# Antibody recognition of a polyribonucleotide nucleotidyltransferase S1 domain

The target is the S1 motif domain of *Wolinella succinogenes* polyribonucleotide nucleotidyltransferase.

Target sequence: GEVFKGKVKKIVDFGAFIELPKGGDGLLHVSKIVQHRDQRIDEVIKEGEEIEVQILSINKNKVELGRA

Starting antibody Fv, numbered sequentially along each chain: VH: QVQLVQSGAEVKKPGASVKVSCKASGYINDYLPVNWVRQAPGQGLEWMGWIYASWGFTNYAQKVQGRVTMTADTSTSTAYMDLRSLRSDDTAVYYCARGIPLTPKRLTSPMGVWGQGTTVTVSS VL: DIVMTQTPLSLSVTPGQPASISCKSSQSLLFSDGYARLYWYLQKPGQPPQLLIYEASNRFSGVPDRFSGSGSGTDFTLKISRVEAEDVGIYYCMQSINMLRTFGQGTKVEIK

Backbone model:
Amino acid sequence: GEVFKGKVKKIVDFGAFIELPKGGDGLLHVSKIVQHRDQRIDEVIKEGEEIEVQILSINKNKVELGRA
Amino acid sequence: QVQLVQSGAEVKKPGASVKVSCKASGYINDYLPVNWVRQAPGQGLEWMGWIYASWGFTNYAQKVQGRVTMTADTSTSTAYMDLRSLRSDDTAVYYCARGIPLTPKRLTSPMGVWGQGTTVTVSS
Amino acid sequence: DIVMTQTPLSLSVTPGQPASISCKSSQSLLFSDGYARLYWYLQKPGQPPQLLIYEASNRFSGVPDRFSGSGSGTDFTLKISRVEAEDVGIYYCMQSINMLRTFGQGTKVEIK
Repeated sequence: GEVFKGKVKKIVDFGAFIELPKGGDGLLHVSKIVQHRDQRIDEVIKEGEEIEVQILSINKNKVELGRA
Repeated sequence: QVQLVQSGAEVKKPGASVKVSCKASGYINDYLPVNWVRQAPGQGLEWMGWIYASWGFTNYAQKVQGRVTMTADTSTSTAYMDLRSLRSDDTAVYYCARGIPLTPKRLTSPMGVWGQGTTVTVSS
Repeated sequence: DIVMTQTPLSLSVTPGQPASISCKSSQSLLFSDGYARLYWYLQKPGQPPQLLIYEASNRFSGVPDRFSGSGSGTDFTLKISRVEAEDVGIYYCMQSINMLRTFGQGTKVEIK
């Protein structure tokens, strides 16, 4: 549930890894970024951009994020 | 050096299913994609989909959506492509291809290392 | 969907002569990091495809320097400065700018 501004560190085929405030990365899944598979993630977000995200779940070392 | 070794040739009847395996040997990064590409006799390359094994995410080409399932077993470094409801026009050589990292953030190519191919023949 | 168009589809070359293959995409392949998501592959007879050129212009490890790639945006070219017998096969361009992957139709290169 925590909302923060995070820096986009890496864009991959299935989403973007966003820097967490206390270290490490969370995943913003591509379904939260684009509506269609033929859309480009980098037309919506850019590496180095700060975006508002919300922690959806934490499962072991994997942090899932959503748009705030 | 990464090598991709695929399972052997298969002969199937229409309506059956086939499951092709692709085992990586040598060092690999679990965040690298495995792509599946097929090539019908005398035809060009046709992308079928990709899987990221560590996260379990998949994406399939529209043409095979609904008939294909791509899975992976990270403990054995093996990816699988399961194609169901086979038709004669599914006769092809099926390739797996894996990404090669260039930097921690970028790949040289999502399809940098290729398996030797698996021939699947679908005939009555 | 992005359409990848190769020309010519077939090329017959005298040994030692140059060859040039065009690949045009229906949309820009330039990613926001400044690198093109355009790759060239060679499929020799009876073999799987092998990577030749990545990011439009970089030779992959072990690829002879007679191969060069150029282009940006939507227009890309693969050149072979002096074609050798071992260069015969089918050349494909491929894009990875979105979640999909698309190959061109292929260009068959033969020795005359």

Every structure and every gain, loss or tie in binding described here is computed, not measured.

## 1. Light Phe31Glu

Light Phe31, in CDR-L1, rests against target Ile11 and Asp42. After Phe31Glu, the predicted affinity is lower. The ring's packing disappears and a carboxylate sits near Asp42, so lost nonpolar contact and charge repulsion probably both contribute.

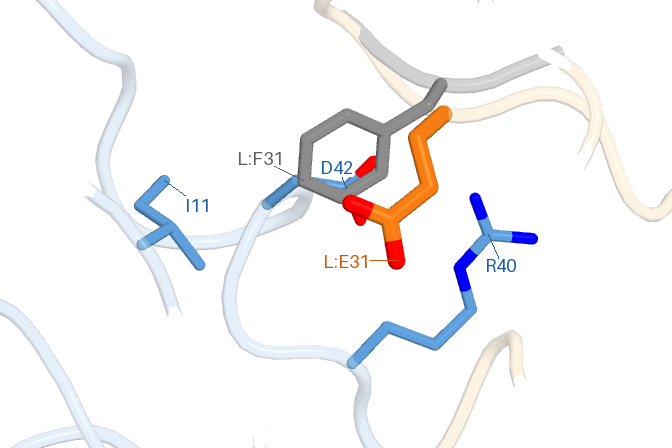
Light Phe31Glu beside target Ile11, Arg40 and Asp42, with the old side chain gray, the new one orange and target residues blue. Throughout, dashed lines are the polar contacts of just the one model drawn; the text follows the consensus of the predictions, so the two can differ.

## 2. Heavy Trp55Asp

Heavy Trp55, in CDR-H2, lies against target Phe14, Phe17, Leu27 and Lys62. For the Trp55Asp variant, we'd expect binding roughly on par with the running best's, and the edit is not kept. The antibody shifts, and the aspartate forms a hydrogen bond to target Ser31 and a salt bridge to Lys32. These polar contacts may offset the lost packing.

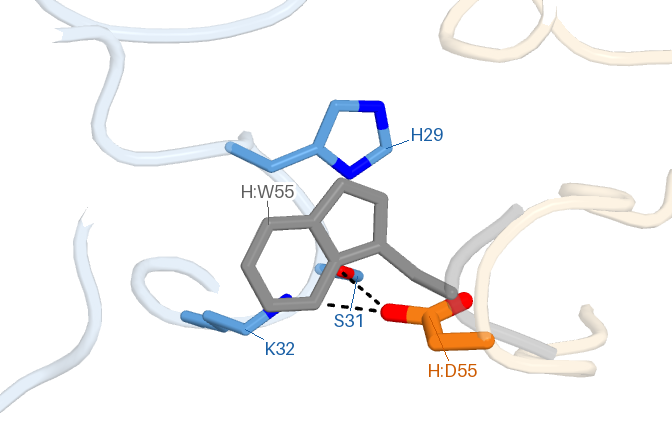
Heavy Trp55Asp near target His29, Ser31 and Lys32, with the old binder laid onto the new pose.

## 3. Heavy Trp55Met/Phe57Met and light Phe31Gln

Three aromatics are replaced: heavy Trp55, light Phe31, and heavy Phe57, which touches target Phe14, Leu27 and His29. This variant is predicted to be a far weaker binder than the running best. No reliable pose emerges. Flexible chains may substitute poorly for rigid rings, though no single edit can be blamed.

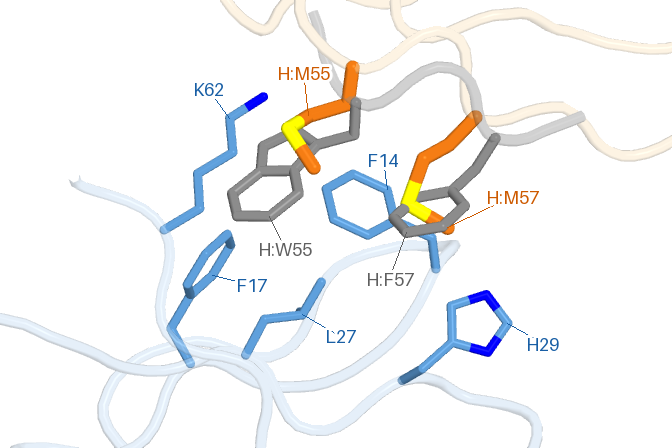
Heavy Trp55Met/Phe57Met laid onto the earlier pose, near target Phe14, Phe17, Leu27, His29 and Lys62.

## 4. Light Ser32Tyr

Light Ser32 touches target Asp42 and hydrogen-bonds to it through the backbone. With Ser32Tyr in place, the modelled antibody binds more loosely. Tyrosine keeps that bond, reaches target Ile11 and hydrogen-bonds to Glu47. These added contacts do not explain the decline.

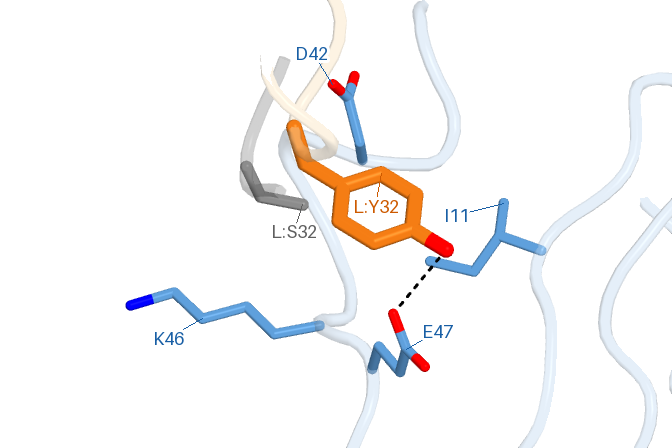
Light Ser32Tyr with target Ile11, Asp42, Lys46 and Glu47.

## 5. Heavy Trp50Phe

Heavy Trp50, in CDR-H2, contacts target Asp13 and Phe14. If Trp50Phe is made, the antibody is expected to bind better, and this becomes the running best.

Phenylalanine itself makes no lasting target contact, but the pose changes. Heavy Tyr52 leaves target Asp13 for His29 and Val30, while heavy Tyr31 settles against Phe14. The smaller ring probably helps indirectly, letting other residues find a better fit.

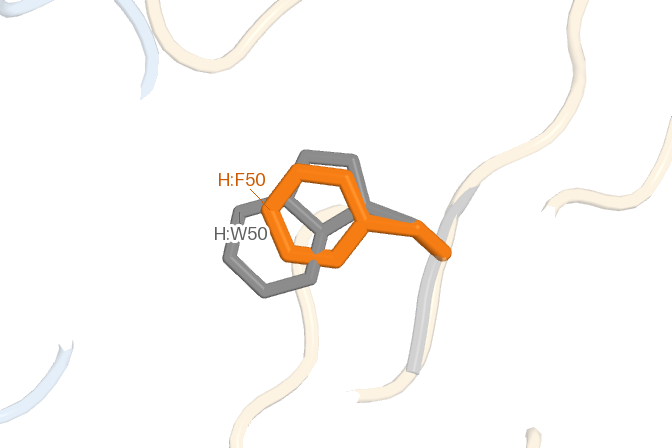
Heavy Trp50Phe, with the old binder laid onto the new pose and no target residue close enough to draw.

## 6. Heavy Trp55Tyr/Arg106Trp and light Leu100Ser

Heavy Trp55 now touches target His29 and hydrogen-bonds to Glu64. Heavy Arg106, in CDR-H3, has no steady partner, and light Leu100, in CDR-L3, lies against target Arg37 and Asp38. After these edits, the computed affinity is higher, and all three enter the running best.

Tyr55 retains those contacts and adds target Ser31, while Ser100 only grazes Arg37. Trp106 covers target Lys10, Val12 and Phe17, a surface whose nonpolar atoms suit a broad ring. Nearby, heavy Thr108 gains a hydrogen bond to target Asp13. The new packing is a plausible cause, but the credit belongs to the set.

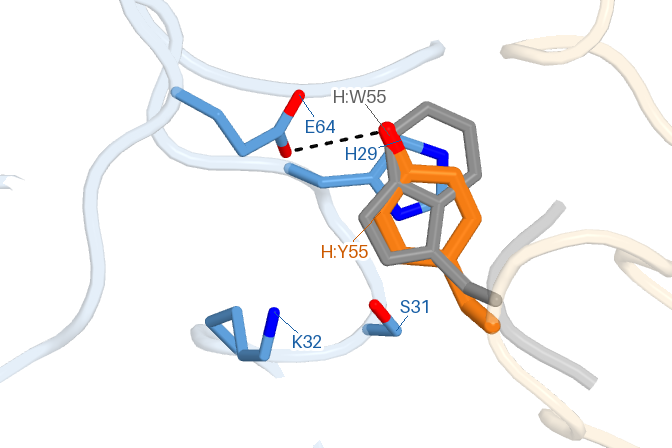
Heavy Trp55Tyr with target His29, Ser31, Lys32 and Glu64.

## 7. Heavy Tyr55Trp and light Phe31Tyr/Ser100Leu

Heavy Tyr55 and light Ser100 revert, and a hydroxyl is added to light Phe31, now nestled among target Ile11, Val12, Ile41 and Asp42. We'd expect binding to be much weaker than the running best's. Trp55 returns to target Phe14, Leu27 and Lys62, giving up Glu64. Light Tyr31 loses Val12 and Ile41, and Leu100 makes only glancing contact. Either aromatic swap could be costly.

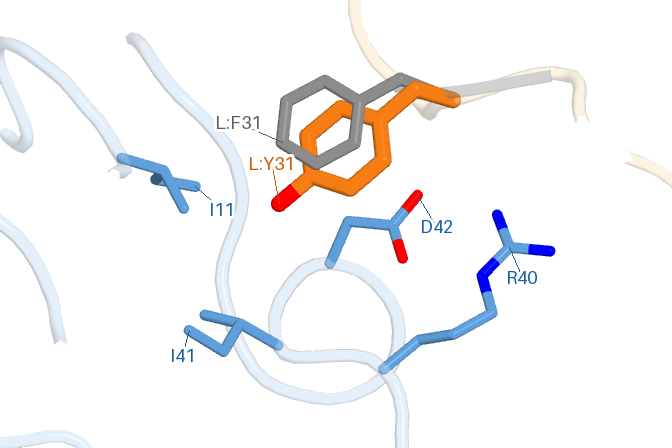
Light Phe31Tyr near target Ile11, Arg40, Ile41 and Asp42, with the old binder laid onto the new pose.

## 8. Light Ile97Asp

Light Ile97, in CDR-L3, leans on target Arg40. The Ile97Asp variant is predicted to be a far weaker binder than the running best. Although aspartate could in principle pair with arginine, no dependable pose is found. The position may need nonpolar contact, which arginine's long stem can offer.

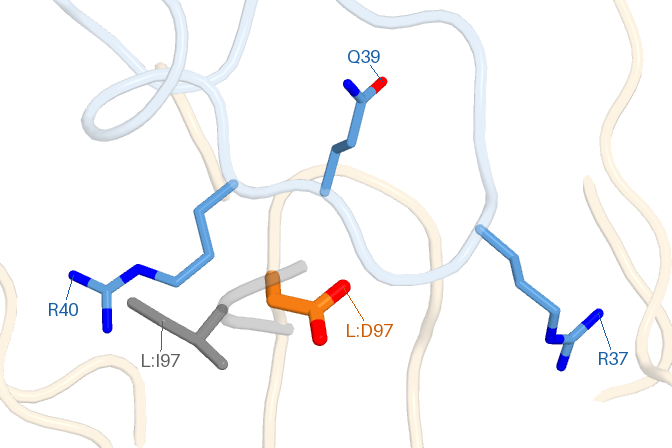
Light Ile97Asp laid onto the earlier pose, near target Arg37, Gln39 and Arg40.

## 9. Heavy Tyr31Ala/Tyr52Glu/Tyr55Trp

These heavy-chain tyrosines meet target Phe14 and His29 (Tyr31), His29 and Val30 (Tyr52), and His29, Ser31 and Glu64 (Tyr55). Once all three are replaced, the modelled antibody binds much more loosely. In a shifted pose, Ala31 scarcely reaches Phe14, Glu52 moves onto Phe14, and Trp55 lacks the hydrogen bond to Glu64. The tyrosines may work together to hold the antibody around His29.

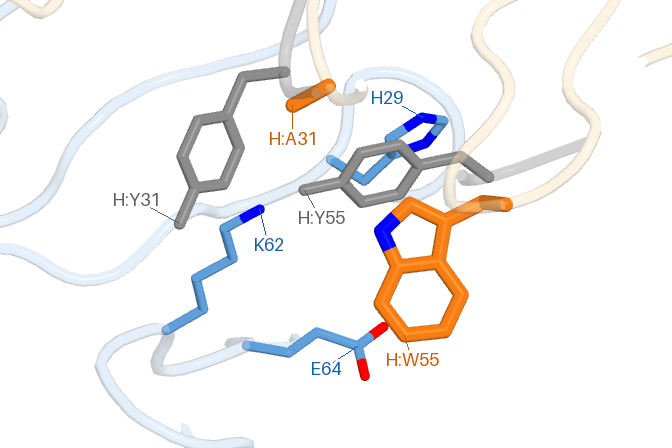
Heavy Tyr55Trp/Tyr31Ala near target His29, Lys62 and Glu64, with the old binder laid onto the new pose.

## 10. Heavy Tyr55Pro/Ile100Arg and light Met99Glu

Alongside heavy Tyr55, this changes heavy Ile100, which has no stable target contact, and light Met99, which touches target Val30, Val34 and Arg37. If these edits are made, the antibody is expected to bind far worse. Pro55 reaches only target Ser31, and Arg100 finds no partner. Glu99 preserves methionine's backbone hydrogen bonds to target Arg37 and Gln39 but loses Val30. Reduced packing at both contact sites is a likely cause.

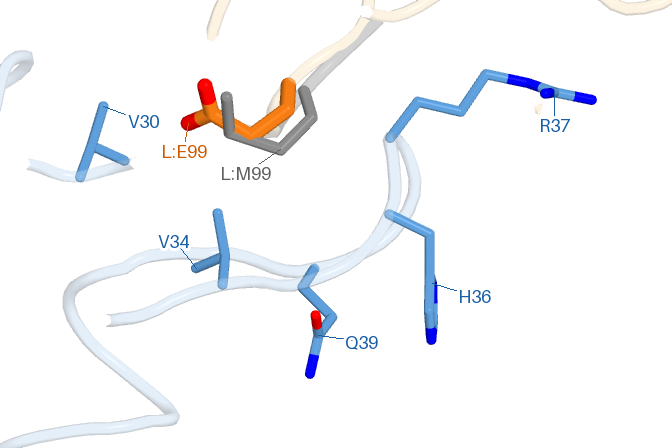
Light Met99Glu with target Val30, Val34, His36, Arg37 and Gln39.

## 11. Heavy Asp30Glu/Tyr31Trp/Tyr52Arg

Heavy Asp30 holds no steady target contact, whereas Tyr31 and Tyr52 both meet target His29. After these edits, the predicted affinity is much lower. Neither Glu30 nor Trp31 engages the target, and Arg52 only brushes Phe14 and His29. Heavy Tyr55 also loses packing, suggesting that the whole tyrosine cluster is disturbed.

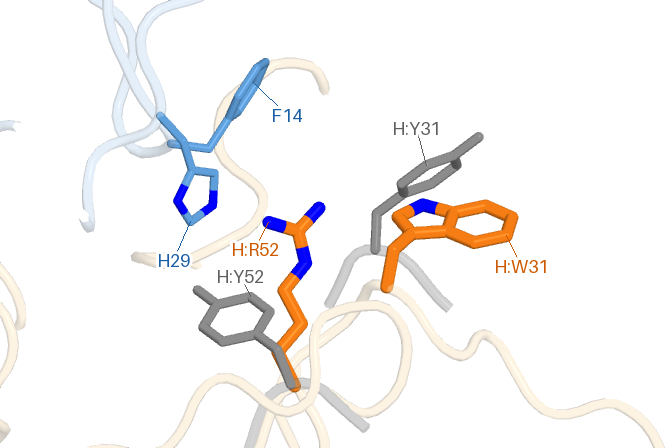
Heavy Tyr52Arg/Tyr31Trp near target Phe14 and His29, with the old binder laid onto the new pose.

## 12. Heavy Asp30Ile and light Arg37Ser/Tyr39Trp

Light Arg37 forms a salt bridge with target Asp13, which light Tyr39 just reaches, while heavy Asp30 remains unpartnered. For this variant, we'd expect binding to be far weaker than the running best's. The pose moves, and none of the new residues holds a contact. Losing the countercharge to Asp13 is a plausible reason, although it is not tested alone.

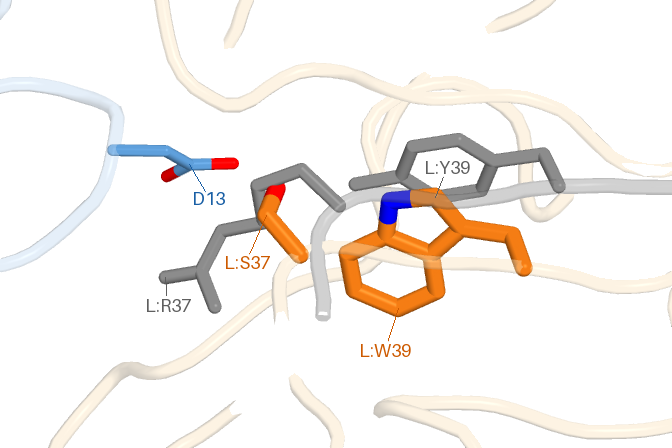
Light Arg37Ser/Tyr39Trp with target Asp13.

## 13. Heavy Leu32Phe and light Ser32Met/Ile97Val

Heavy Leu32 touches target Phe14, light Ser32 meets Asp42, and light Ile97 meets Arg40. This variant is computed to be a weaker binder than the running best. Phe32 loses Phe14, Val97 keeps Arg40, and Met32 spreads onto target Ile11, Lys46 and Glu47. As with tyrosine, extra contacts at light position 32 come with no overall gain, though the other edits may be responsible here.

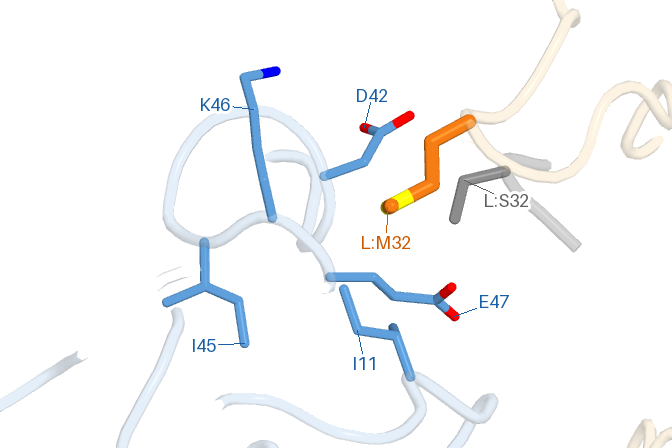
Light Ser32Met with target Ile11, Asp42, Ile45, Lys46 and Glu47.

## 14. Heavy Tyr52Trp

Heavy Tyr52 sits against target His29 and Val30. With Tyr52Trp in place, the modelled antibody binds much more loosely. Tryptophan trades Val30 for Phe14, heavy Leu32 loses Phe14, and heavy Tyr31 loses its backbone hydrogen bond to His29. The larger ring seems to unsettle its neighbors.

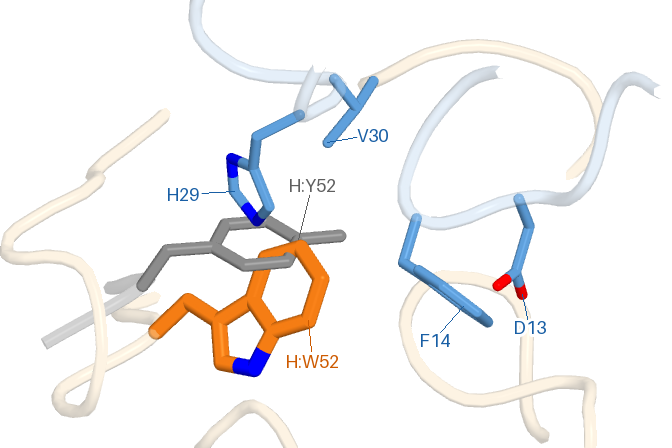
Heavy Tyr52Trp with target Asp13, Phe14, His29 and Val30.

## 15. Light Phe31Leu

Light Phe31 lies among target Ile11, Val12, Ile41 and Asp42. If Phe31Leu is made, the antibody is expected to bind far worse. The complex has no trustworthy pose. Leucine is also hydrophobic, so phenylalanine's size and flat shape probably matter too.

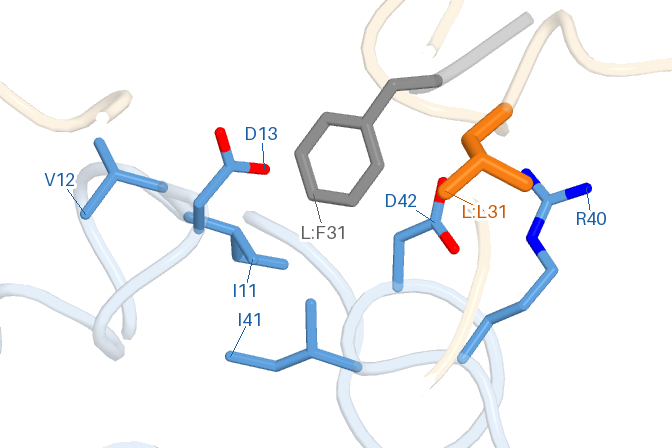
Light Phe31Leu laid onto the earlier pose, near target Ile11, Val12, Asp13, Arg40, Ile41 and Asp42.

## What the target asks of a binder

The best design overall is variant 6, carrying heavy Trp50Phe/Trp55Tyr/Arg106Trp and light Leu100Ser. It has a confidently modelled interface and is predicted to bind far better than the starting antibody.

Final sequence: VH: QVQLVQSGAEVKKPGASVKVSCKASGYINDYLPVNWVRQAPGQGLEWMGFIYASYGFTNYAQKVQGRVTMTADTSTSTAYMDLRSLRSDDTAVYYCARGIPLTPKWLTSPMGVWGQGTTVTVSS VL: DIVMTQTPLSLSVTPGQPASISCKSSQSLLFSDGYARLYWYLQKPGQPPQLLIYEASNRFSGVPDRFSGSGSGTDFTLKISRVEAEDVGIYYCMQSINMSRTFGQGTKVEIK

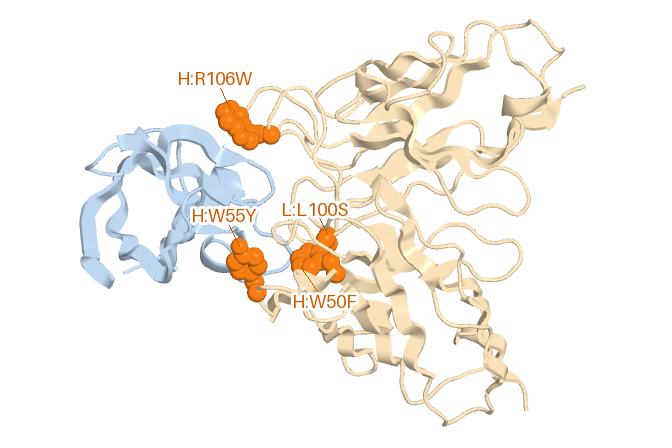
The final complex, with the target pale blue, the binder pale orange and side chains that differ from the start as orange spheres.

On the heavy chain, the predictions favor phenylalanine over tryptophan at 50, and tyrosines at 31, 52 and 55 around target Phe14, His29 and Glu64. Tryptophan at 106 covers target Lys10, Val12 and Phe17, though its benefit is seen only in combination.

On the light chain, they favor phenylalanine at 31 against target Ile11 and Ile41, a small serine at 32, and nonpolar isoleucine at 97 against Arg40. With less certainty, they support arginine at 37 opposite target Asp13 and methionine at 99 against Val30 and Val34.

They disfavor acidic residues at light 31 and 97, leucine at light 31, and added bulk at heavy 52 or light 32, even where a larger side chain reaches more of the target.